# Engineering a nanobody against an actinomycete single-stranded DNA-binding protein

The starting design was a nanobody (VHH) modelled against a single-stranded DNA-binding protein from Actinomycetes. All structures and binding outcomes here were computed, and none was checked by experiment.

Target sequence: MAGETTLTLAGNLVDDPELRFTPAGHAVAKFRVASTPRTFDKQTNEWKDGDSLFLTVSCWRKLAENVAESLKRGARVIVTGRLTQRSYDDREGVKRTVYEIEADDVAASLQRATAHITKAGRDNGAQQQAQQWSSQQNEAWNTGPGY

Starting nanobody: QVQLQESGGGLVQAGGSLRLSCAASGGTGNIYSMAWFRQAPGKAREFAAGILWSSGITDYEDSVKGRFTISRDNAKNTMYLQMNSLKPEDTAVYYCAAEGYENAYGPGPRPSDYYWGKGTQVTVSS

The two are predicted to dock like this:
């Protein structure tokens, strides 16, 4: 039984994704997402920001590469994945617990932005440029994704 | 399947330089990433430097950062490791490794199977 806790989090990147290789040689990207709910305050008749939730997101392998190439600090995203916990003893011997998301997917939110989609691929330098050019020329069509 | 052939190893004095090459053949359109690992006598094989094949993004183990530079030539399917300011501690068998796209997608952190070269010896004398 997996027993995992899945979640969906929407928010904004606090920092640029940092793509690294682990000591075992696996590509990973990490970034923090700030999710700031807004609540309606009946006394002022205004929407107000609530407290922000900050979570670190880890993405692996090709997803990590695509995230690092596509997203920067401030971008709004929707992240789906598993909430994980790890504990460690800090320098003073105090046990600390941190919560992170191991992402299954990261999507750019179009709530306040537009996007041009480039198909990611393993051998696509010249194809990628040609495909982007073709997609831009066909943007007014019913292609939707912009390929 | 991807096959990997290292070259460029040898004996060099401390402070010297070497350039390693790794030529990939067979199924090379399937390469997602490549890396150099090294194995010193009596130690486990350890990551030294890596490169994502399409984007060219690189990373390094701390002890080699600033001295080693990984690069690639996609047209020749060849990866390079320029090793400068070599130290006796850099003495090891250096292995070329490649990760294919069949393991590049999927949930969460998990091991990927590497294709491995046979290794090339680098010996740094004092």
């Amino acid at each position: 039984m997996a027993g995992e806790t899945t979640l969906t989090l929407a928010g904004n990147l606090v920092d640029d994704p940092e793509l690294r290789f682990t000591p075992a040689g696996h590509a990973v990207a990490k970034f923090r997402v700030a999710s700031t709910p807004r609540t309606f305050d009946k006394q002022t008749n205004e929407w107000k920001d609530g407290d922000s939730l900050f979570l670190t997101v880890s993405c692996w392998r090709k997803l990590a590469e695509n995230v690092a190439e596509s997203l920067k600090r401030g971008a709004r995203v929707i992240v789906t994945g598993r909430l994980t916990q790890r504990s460690y003893d800090d320098r003073e011997g105090v046990k600390r617990t941190v919560y992170e998301i191991e992402a299954d997917d990261v999507a750019a939110s179009l709530q306040r932005a537009t996007a041009h989609i480039t198909k990611a691929g393993r051998d696509n330098g010249a194809q990628q440029q040609a495909q982007q050019w073709s997609s831009q020329q066909n943007e007014a069509w019913n292609t939707g994704p912009g390929y | 399947q991807v096959q990997l052939q290292e070259s460029g190893g040898g004996l060099v004095q401390a402070g010297g330089s070497l350039r390693l090459s790794c030529a990939a053949s067979g199924g090379t359109g399937n390469i997602y990433s490549m890396a150099w690992f090294r194995q010193a006598p009596g130690k486990a094989r350890e990551f030294a430097a890596g490169i994502l094949w399409s984007s060219g993004i690189t990373d390094y183990e701390d002890s080699v950062k600033g001295r080693f530079t990984i690069s690639r030539d996609n047209a020749k399917n060849t990866m390079y490791l320029q090793m400068n300011s070599l130290k006796p501690e850099d003495t090891a068998v250096y292995y070329c490794a490649a990760e294919g796209y069949e393991n590049a997608y999927g949930p969460g952190p998990r091991p990927s199977d590497y294709y491995w070269g046979k290794g090339t010896q680098v010996t740094v004398s004092s």

Residues are numbered sequentially along each chain, without an antibody numbering scheme. The nanobody sat across two neighbouring patches. Its CDR2 and framework residues Phe37 and Phe47 covered the target's strand and turn from Leu19 to Gly25, while CDR1 and CDR3 met the target's Trp60, Arg61 and Lys62. Each mutant was built from and compared with the current lead, initially this design.

## 1. Tyr105Asn

The nanobody's Tyr105, in CDR3, lay against the target's Lys62. Replacing it with asparagine decreased predicted affinity, and the mutant could not be placed reliably on the target. An aromatic ring offers a broad surface to lysine's hydrocarbon stem, which a short amide probably could not match.

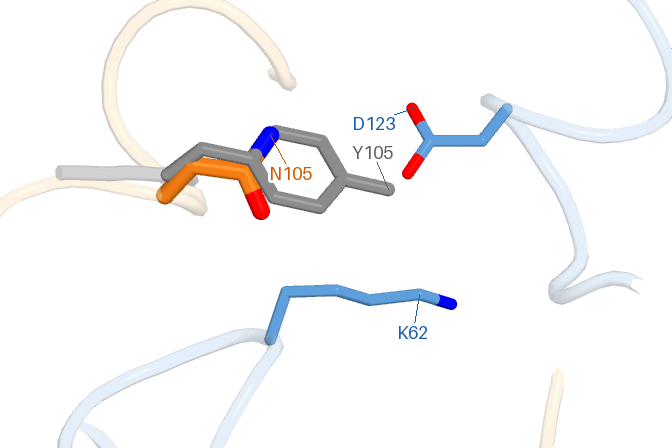
Tyr105Asn with the target's Lys62 and Asp123; in all close-ups the old side chain is gray, the new one orange and target residues blue. These views use one predicted model apiece and draw its polar contacts as dashes; some don't hold up in repeat predictions, and the text doesn't count them.

## 2. Tyr32Arg

In CDR1, Tyr32 rested on the target's Arg61 and Lys62 and hydrogen-bonded to their backbone. With arginine here, predicted affinity decreased and no dependable binding geometry emerged. The mutation removed the ring and put a positive charge beside two basic residues, either of which could have been costly.

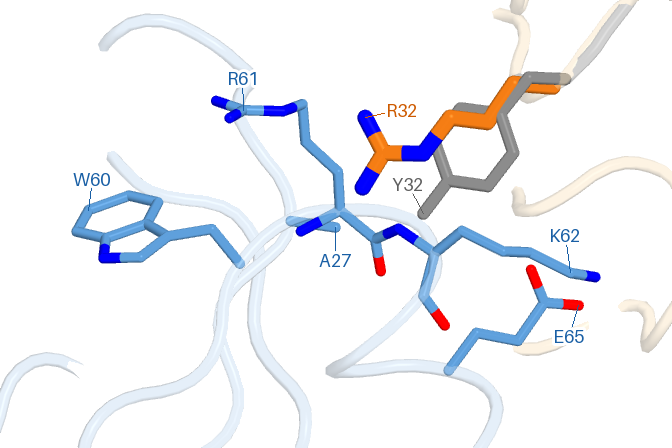
Tyr32Arg, laid onto the earlier pose, with the target's Trp60, Arg61, Lys62 and Glu65.

## 3. Gly29Tyr

Gly29, also in CDR1, only grazed the target's Arg122. Tyrosine left predicted affinity essentially unchanged. The new ring made similarly marginal contact, and the nanobody's Leu52 lost touch with the target's Leu19. Position 29 appeared too peripheral for added bulk to help, and the mutation was not kept.

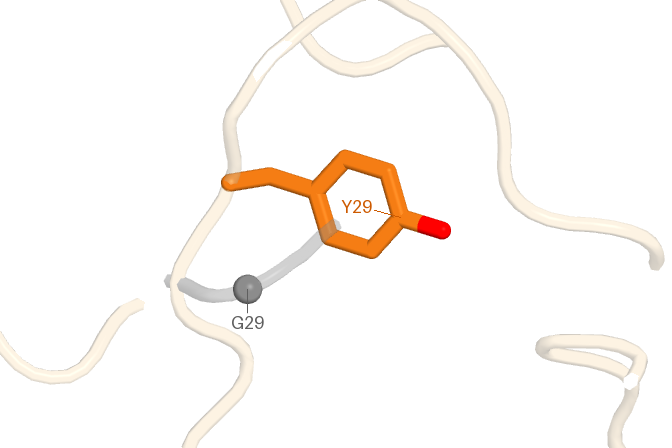
Gly29Tyr, with the old binder laid onto the new pose and no target residue close enough to draw.

## 4. Tyr32Phe + Asp59Trp + Ser112Arg

Tyr32 was bonded to the target backbone at Arg61 and Lys62. Asp59, in CDR2, lay against the target's Arg20 and Phe21, forming a salt bridge with the former and a hydrogen bond to the backbone of the latter. Ser112, in CDR3, just reached the target's His26.

Predicted affinity decreased for the triple mutant, whose placement was uncertain. Phenylalanine lacks tyrosine's hydroxyl and tryptophan lacks aspartate's charge, so lost polar interactions were a plausible cause, though no single mutation could be blamed.

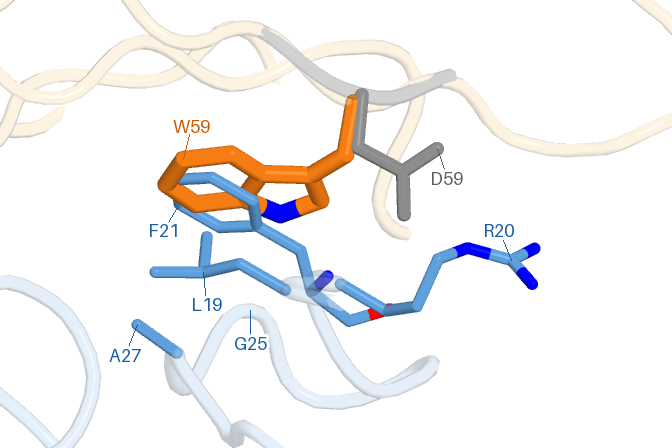
Asp59Trp, laid onto the earlier pose, with the target's Leu19, Arg20 and Phe21.

## 5. Gly29Ser

Gly29, on the fringe of the target's Arg122, was changed to serine. Predicted affinity stayed about level. The backbone of Ser29 formed a hydrogen bond with Arg122, but exposed bonds often gain little over those made with water. The starting design remained the current lead.

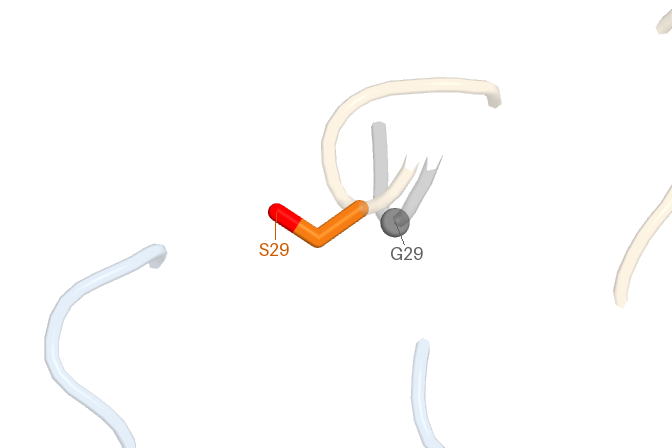
Gly29Ser, with no target residue near enough to be shown.

## 6. Tyr32Gln

Glutamine replaced Tyr32, the ring seated against the target's Arg61 and Lys62. This decreased predicted affinity and left no trustworthy model of the complex. Because glutamine is neutral, charge repulsion could not account for every loss at this position. The site seemed to favor tyrosine's combination of a flat ring and a precisely placed hydroxyl.

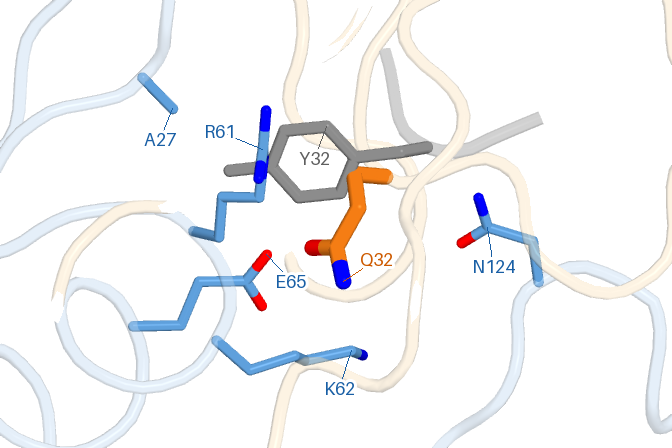
Tyr32Gln with the target's Arg61, Lys62 and Glu65.

## 7. Gly50Ser

Gly50, in CDR2, made only glancing contact with the target's Phe21. Serine brought a decrease in predicted affinity, with no well-defined pose. That faint contact did not explain the result, although glycine may have left room for Phe21 or for neighbouring nanobody side chains.

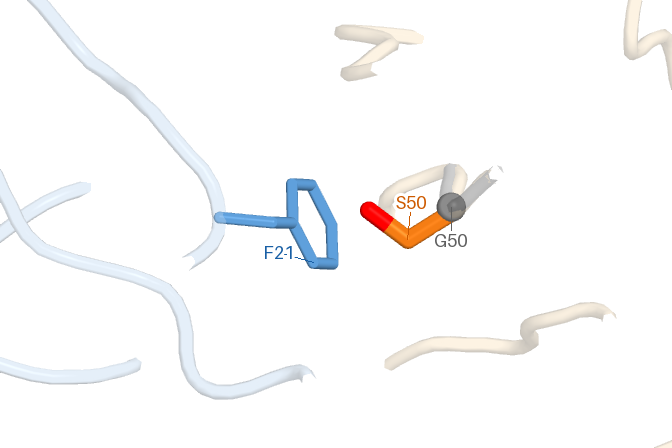
Gly50Ser, laid onto the earlier pose, with the target's Phe21.

## 8. Asp59Ser

This mutation altered Asp59, which paired with the target's Arg20 and the backbone of Phe21, on its own. Predicted affinity decreased, and the nanobody's position became unreliable. Serine is uncharged and shorter than aspartate. Together with the tryptophan-containing mutant, this suggested that the carboxylate was what mattered.

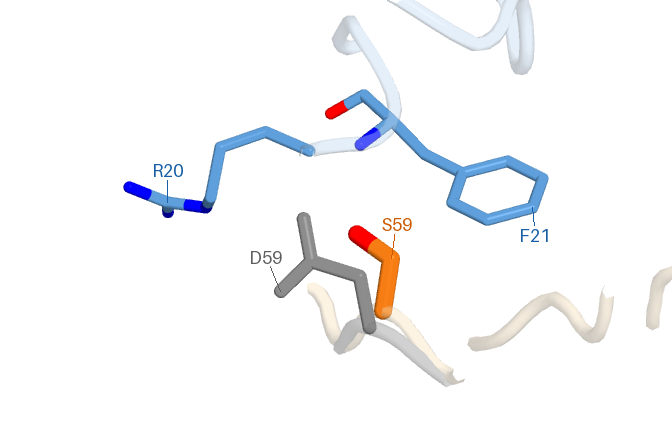
Asp59Ser, laid onto the earlier pose, with the target's Arg20 and Phe21.

## 9. Leu52Asn + Gly108Glu + Pro109Ile

Leu52, in CDR2, nestled among the target's Leu19, Phe21 and Glu65. In CDR3, the Gly108 backbone hydrogen-bonded to the target's Arg61, and Pro109 leaned on its Trp60 and Glu102.

The combination decreased predicted affinity and gave no convincing arrangement of the complex. Asparagine brought polarity to a largely hydrophobic contact, and replacing a glycine-proline pair may have reshaped the loop. These effects could not be separated.

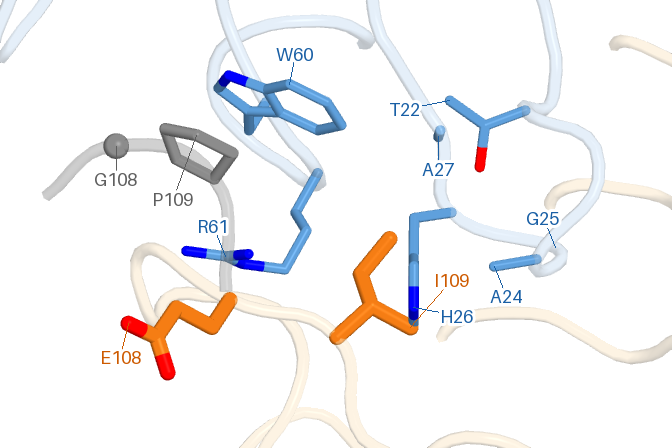
Pro109Ile and Gly108Glu, laid onto the earlier pose, with the target's His26, Trp60 and Arg61.

## 10. Tyr101Glu

Tyr101, in CDR3, touched the target's Lys62 and Arg122 and hydrogen-bonded to the backbone of its Gly121. Glutamate increased predicted affinity, and this mutant became the current lead.

Glu101 formed a salt bridge with Lys62, and the pose shifted. The nanobody's Tyr32 gained packing and a hydrogen bond with the target's Glu65, its Glu99 settled against Arg61, and its Arg110 no longer crowded that like charge. An acid probably suited this basic patch, although the repositioning may have contributed as much as the bridge.

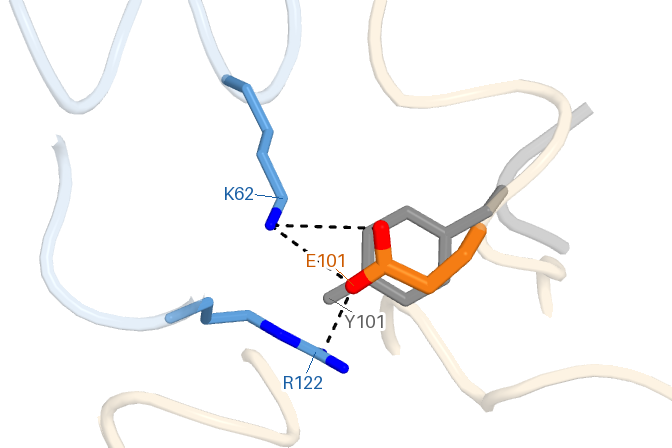
Tyr101Glu, with the old binder laid onto the new pose, beside the target's Lys62 and Arg122.

## 11. Leu52Tyr + Ile57Leu + Tyr105Asn

In the current lead, Leu52 contacted the target's Leu19, Phe21, Ala27 and Glu65. Ile57, also in CDR2, touched the target's Leu19, and Tyr105 still lay along its Lys62.

Predicted affinity decreased sharply, and no credible pose was found. Tyr105Asn had already been unfavorable alone, and tyrosine may have fitted poorly in the space Leu52 filled. The effect of Ile57Leu remained unknown.

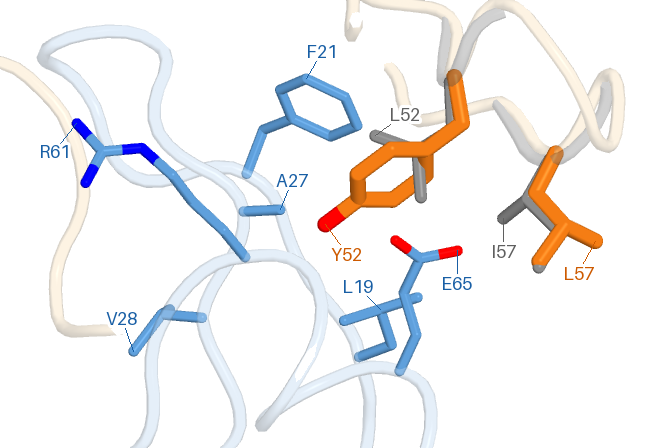
Leu52Tyr and Ile57Leu, laid onto the earlier pose, with the target's Leu19, Phe21, Ala27 and Glu65.

## 12. Gly50Asp + Asn103Gly + Arg110Phe

Gly50 brushed the target's Phe21. In CDR3, Asn103 lay against the target's Arg61 and bonded to it through its own backbone, while Arg110 scarcely reached that residue.

A large decrease in predicted affinity followed, and the binding geometry was unresolved. As with Gly50Ser, a side chain at position 50 may not have fitted, but losing the Asn103 contact or adding Phe110 could also have contributed.

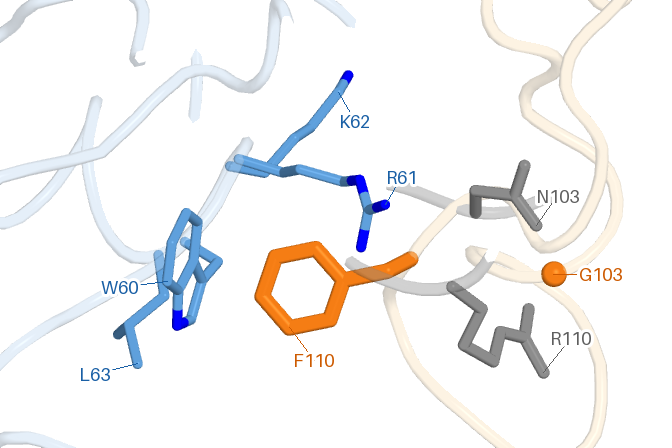
Arg110Phe and Asn103Gly, laid onto the earlier pose, with the target's Trp60, Arg61 and Lys62.

## 13. Ile57Phe

Ile57, whose partner was the target's Leu19, was changed to phenylalanine. Predicted affinity increased, making this the current lead, with Glu101 retained.

Phe57 reached both Leu19 and Phe21, probably covering the hydrophobic patch more fully. The pose shifted again: the nanobody's Gly27 made a backbone-to-backbone hydrogen bond with the target's Ser134, and its Tyr115 met the target's Trp133. The Glu101 salt bridge to Lys62 disappeared, so that bond was apparently dispensable in the new pose.

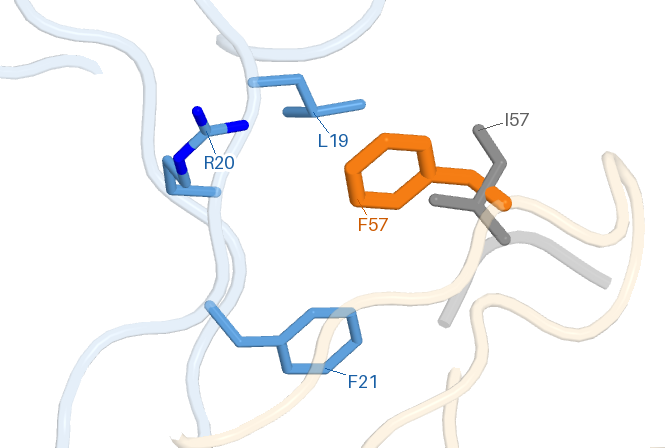
Ile57Phe with the target's Leu19, Arg20 and Phe21.

## 14. Gly106Leu + Pro107Ser + Tyr114Leu

All three positions lay in CDR3. Gly106 skimmed the target's Arg61, and the Pro107 backbone hydrogen-bonded to it. Tyr114 covered the target's Gly25 and His26 and bonded to the Gly25 backbone. Together the mutations increased predicted affinity, and all were carried into the current lead.

The Leu106 backbone now bonded to Arg61, Ser107 hydrogen-bonded to the target's Arg82, and Leu114 kept contact with His26. Elsewhere, the nanobody's Ala24 and Thr28 engaged the target's Trp133 and its Ser33 met Phe21, while Asn103 lost its backbone bond to Arg61. A better-fitting loop was a reasonable inference, but the gain could not be assigned to one mutation.

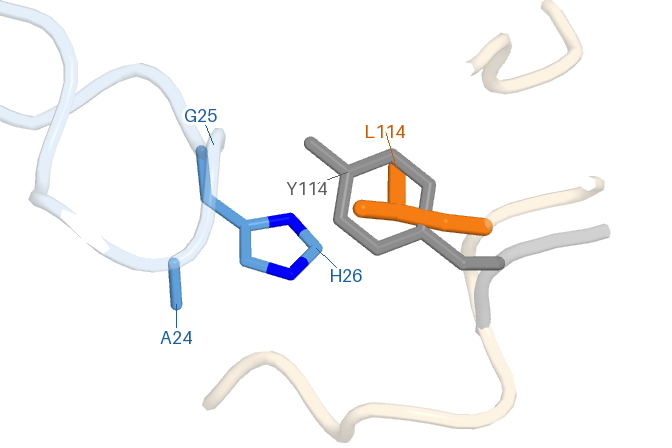
Tyr114Leu with the target's Ala24, Gly25 and His26.

## 15. Trp53Arg + Pro109Arg + Leu114Asn

Trp53, in CDR2, had no persistent contact with the target. Pro109 rested on the target's His26 and Trp60, and Leu114 on His26. This mutant showed decreased predicted affinity and was set aside.

Arg53 found no stable partner, Arg109 retained only Trp60, and Asn114 merely brushed the target's Ala24 and His26. In a shifted pose, the nanobody's Val2, Ala24 and Gly26 all lost hold of the target's Trp133. New hydrogen bonds from the nanobody's Ser55 to the target's Glu65, and from its Gly108 backbone to Glu102, did not compensate. Poorer coverage of His26 and Trp133 was a likely cause, and added positive charge may have played a part.

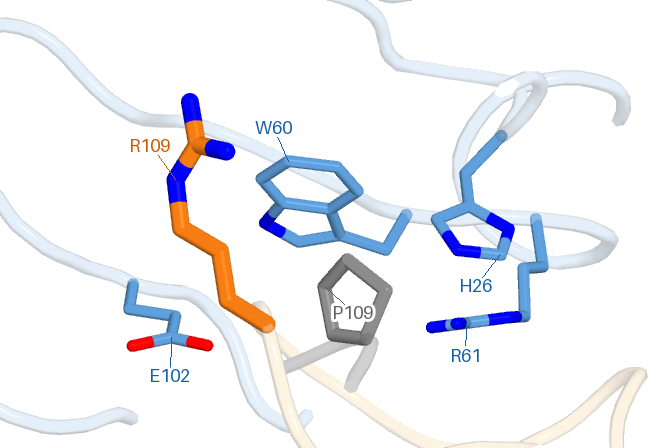
Pro109Arg with the target's His26, Trp60, Arg61 and Glu102.

## The final design and the target's preferences

The best design was mutant 14, carrying Tyr101Glu + Ile57Phe + Gly106Leu + Pro107Ser + Tyr114Leu. Its predicted affinity was far higher than that of the start, and its interface was modelled with confidence.

Final nanobody: QVQLQESGGGLVQAGGSLRLSCAASGGTGNIYSMAWFRQAPGKAREFAAGILWSSGFTDYEDSVKGRFTISRDNAKNTMYLQMNSLKPEDTAVYYCAAEGEENAYLSGPRPSDLYWGKGTQVTVSS

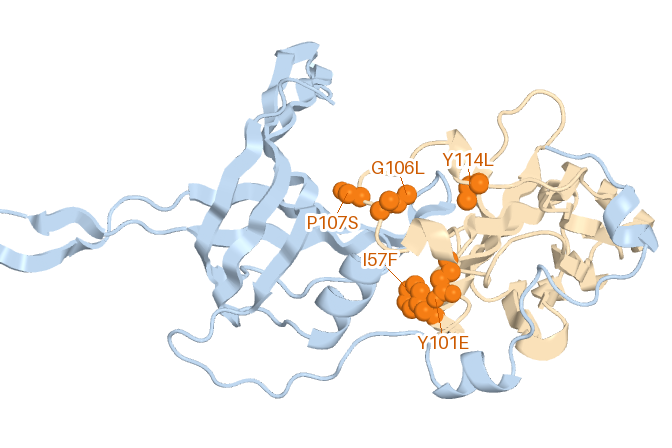
The final complex, with the target pale blue, the binder pale orange and side chains that differ from the start as orange spheres.

Around the target's Leu19 and Phe21, the predictions favored hydrophobic cover from the nanobody's Phe47, Leu52 and Phe57, with glycine at position 50 and the Asp59 carboxylate paired with the target's Arg20. At the target's Arg61 and Lys62, they favored tyrosines at nanobody positions 32 and 105 and nearby acids: Glu101 was beneficial, and Glu99 and Asp113 ultimately formed salt bridges with Arg61.

The nanobody's Pro109 and Leu114 supplied compact nonpolar cover for the target's His26. CDR1 and nearby residues also enclosed the target's Trp133, although this loop contact arose as the pose shifted and was less directly tested.

The predictions argued against replacing Tyr32, Tyr105 or Asp59, adding a side chain at position 50, or bringing more positive charge near the target's Arg61 and Lys62. Changes at the peripheral position 29 offered no predicted benefit.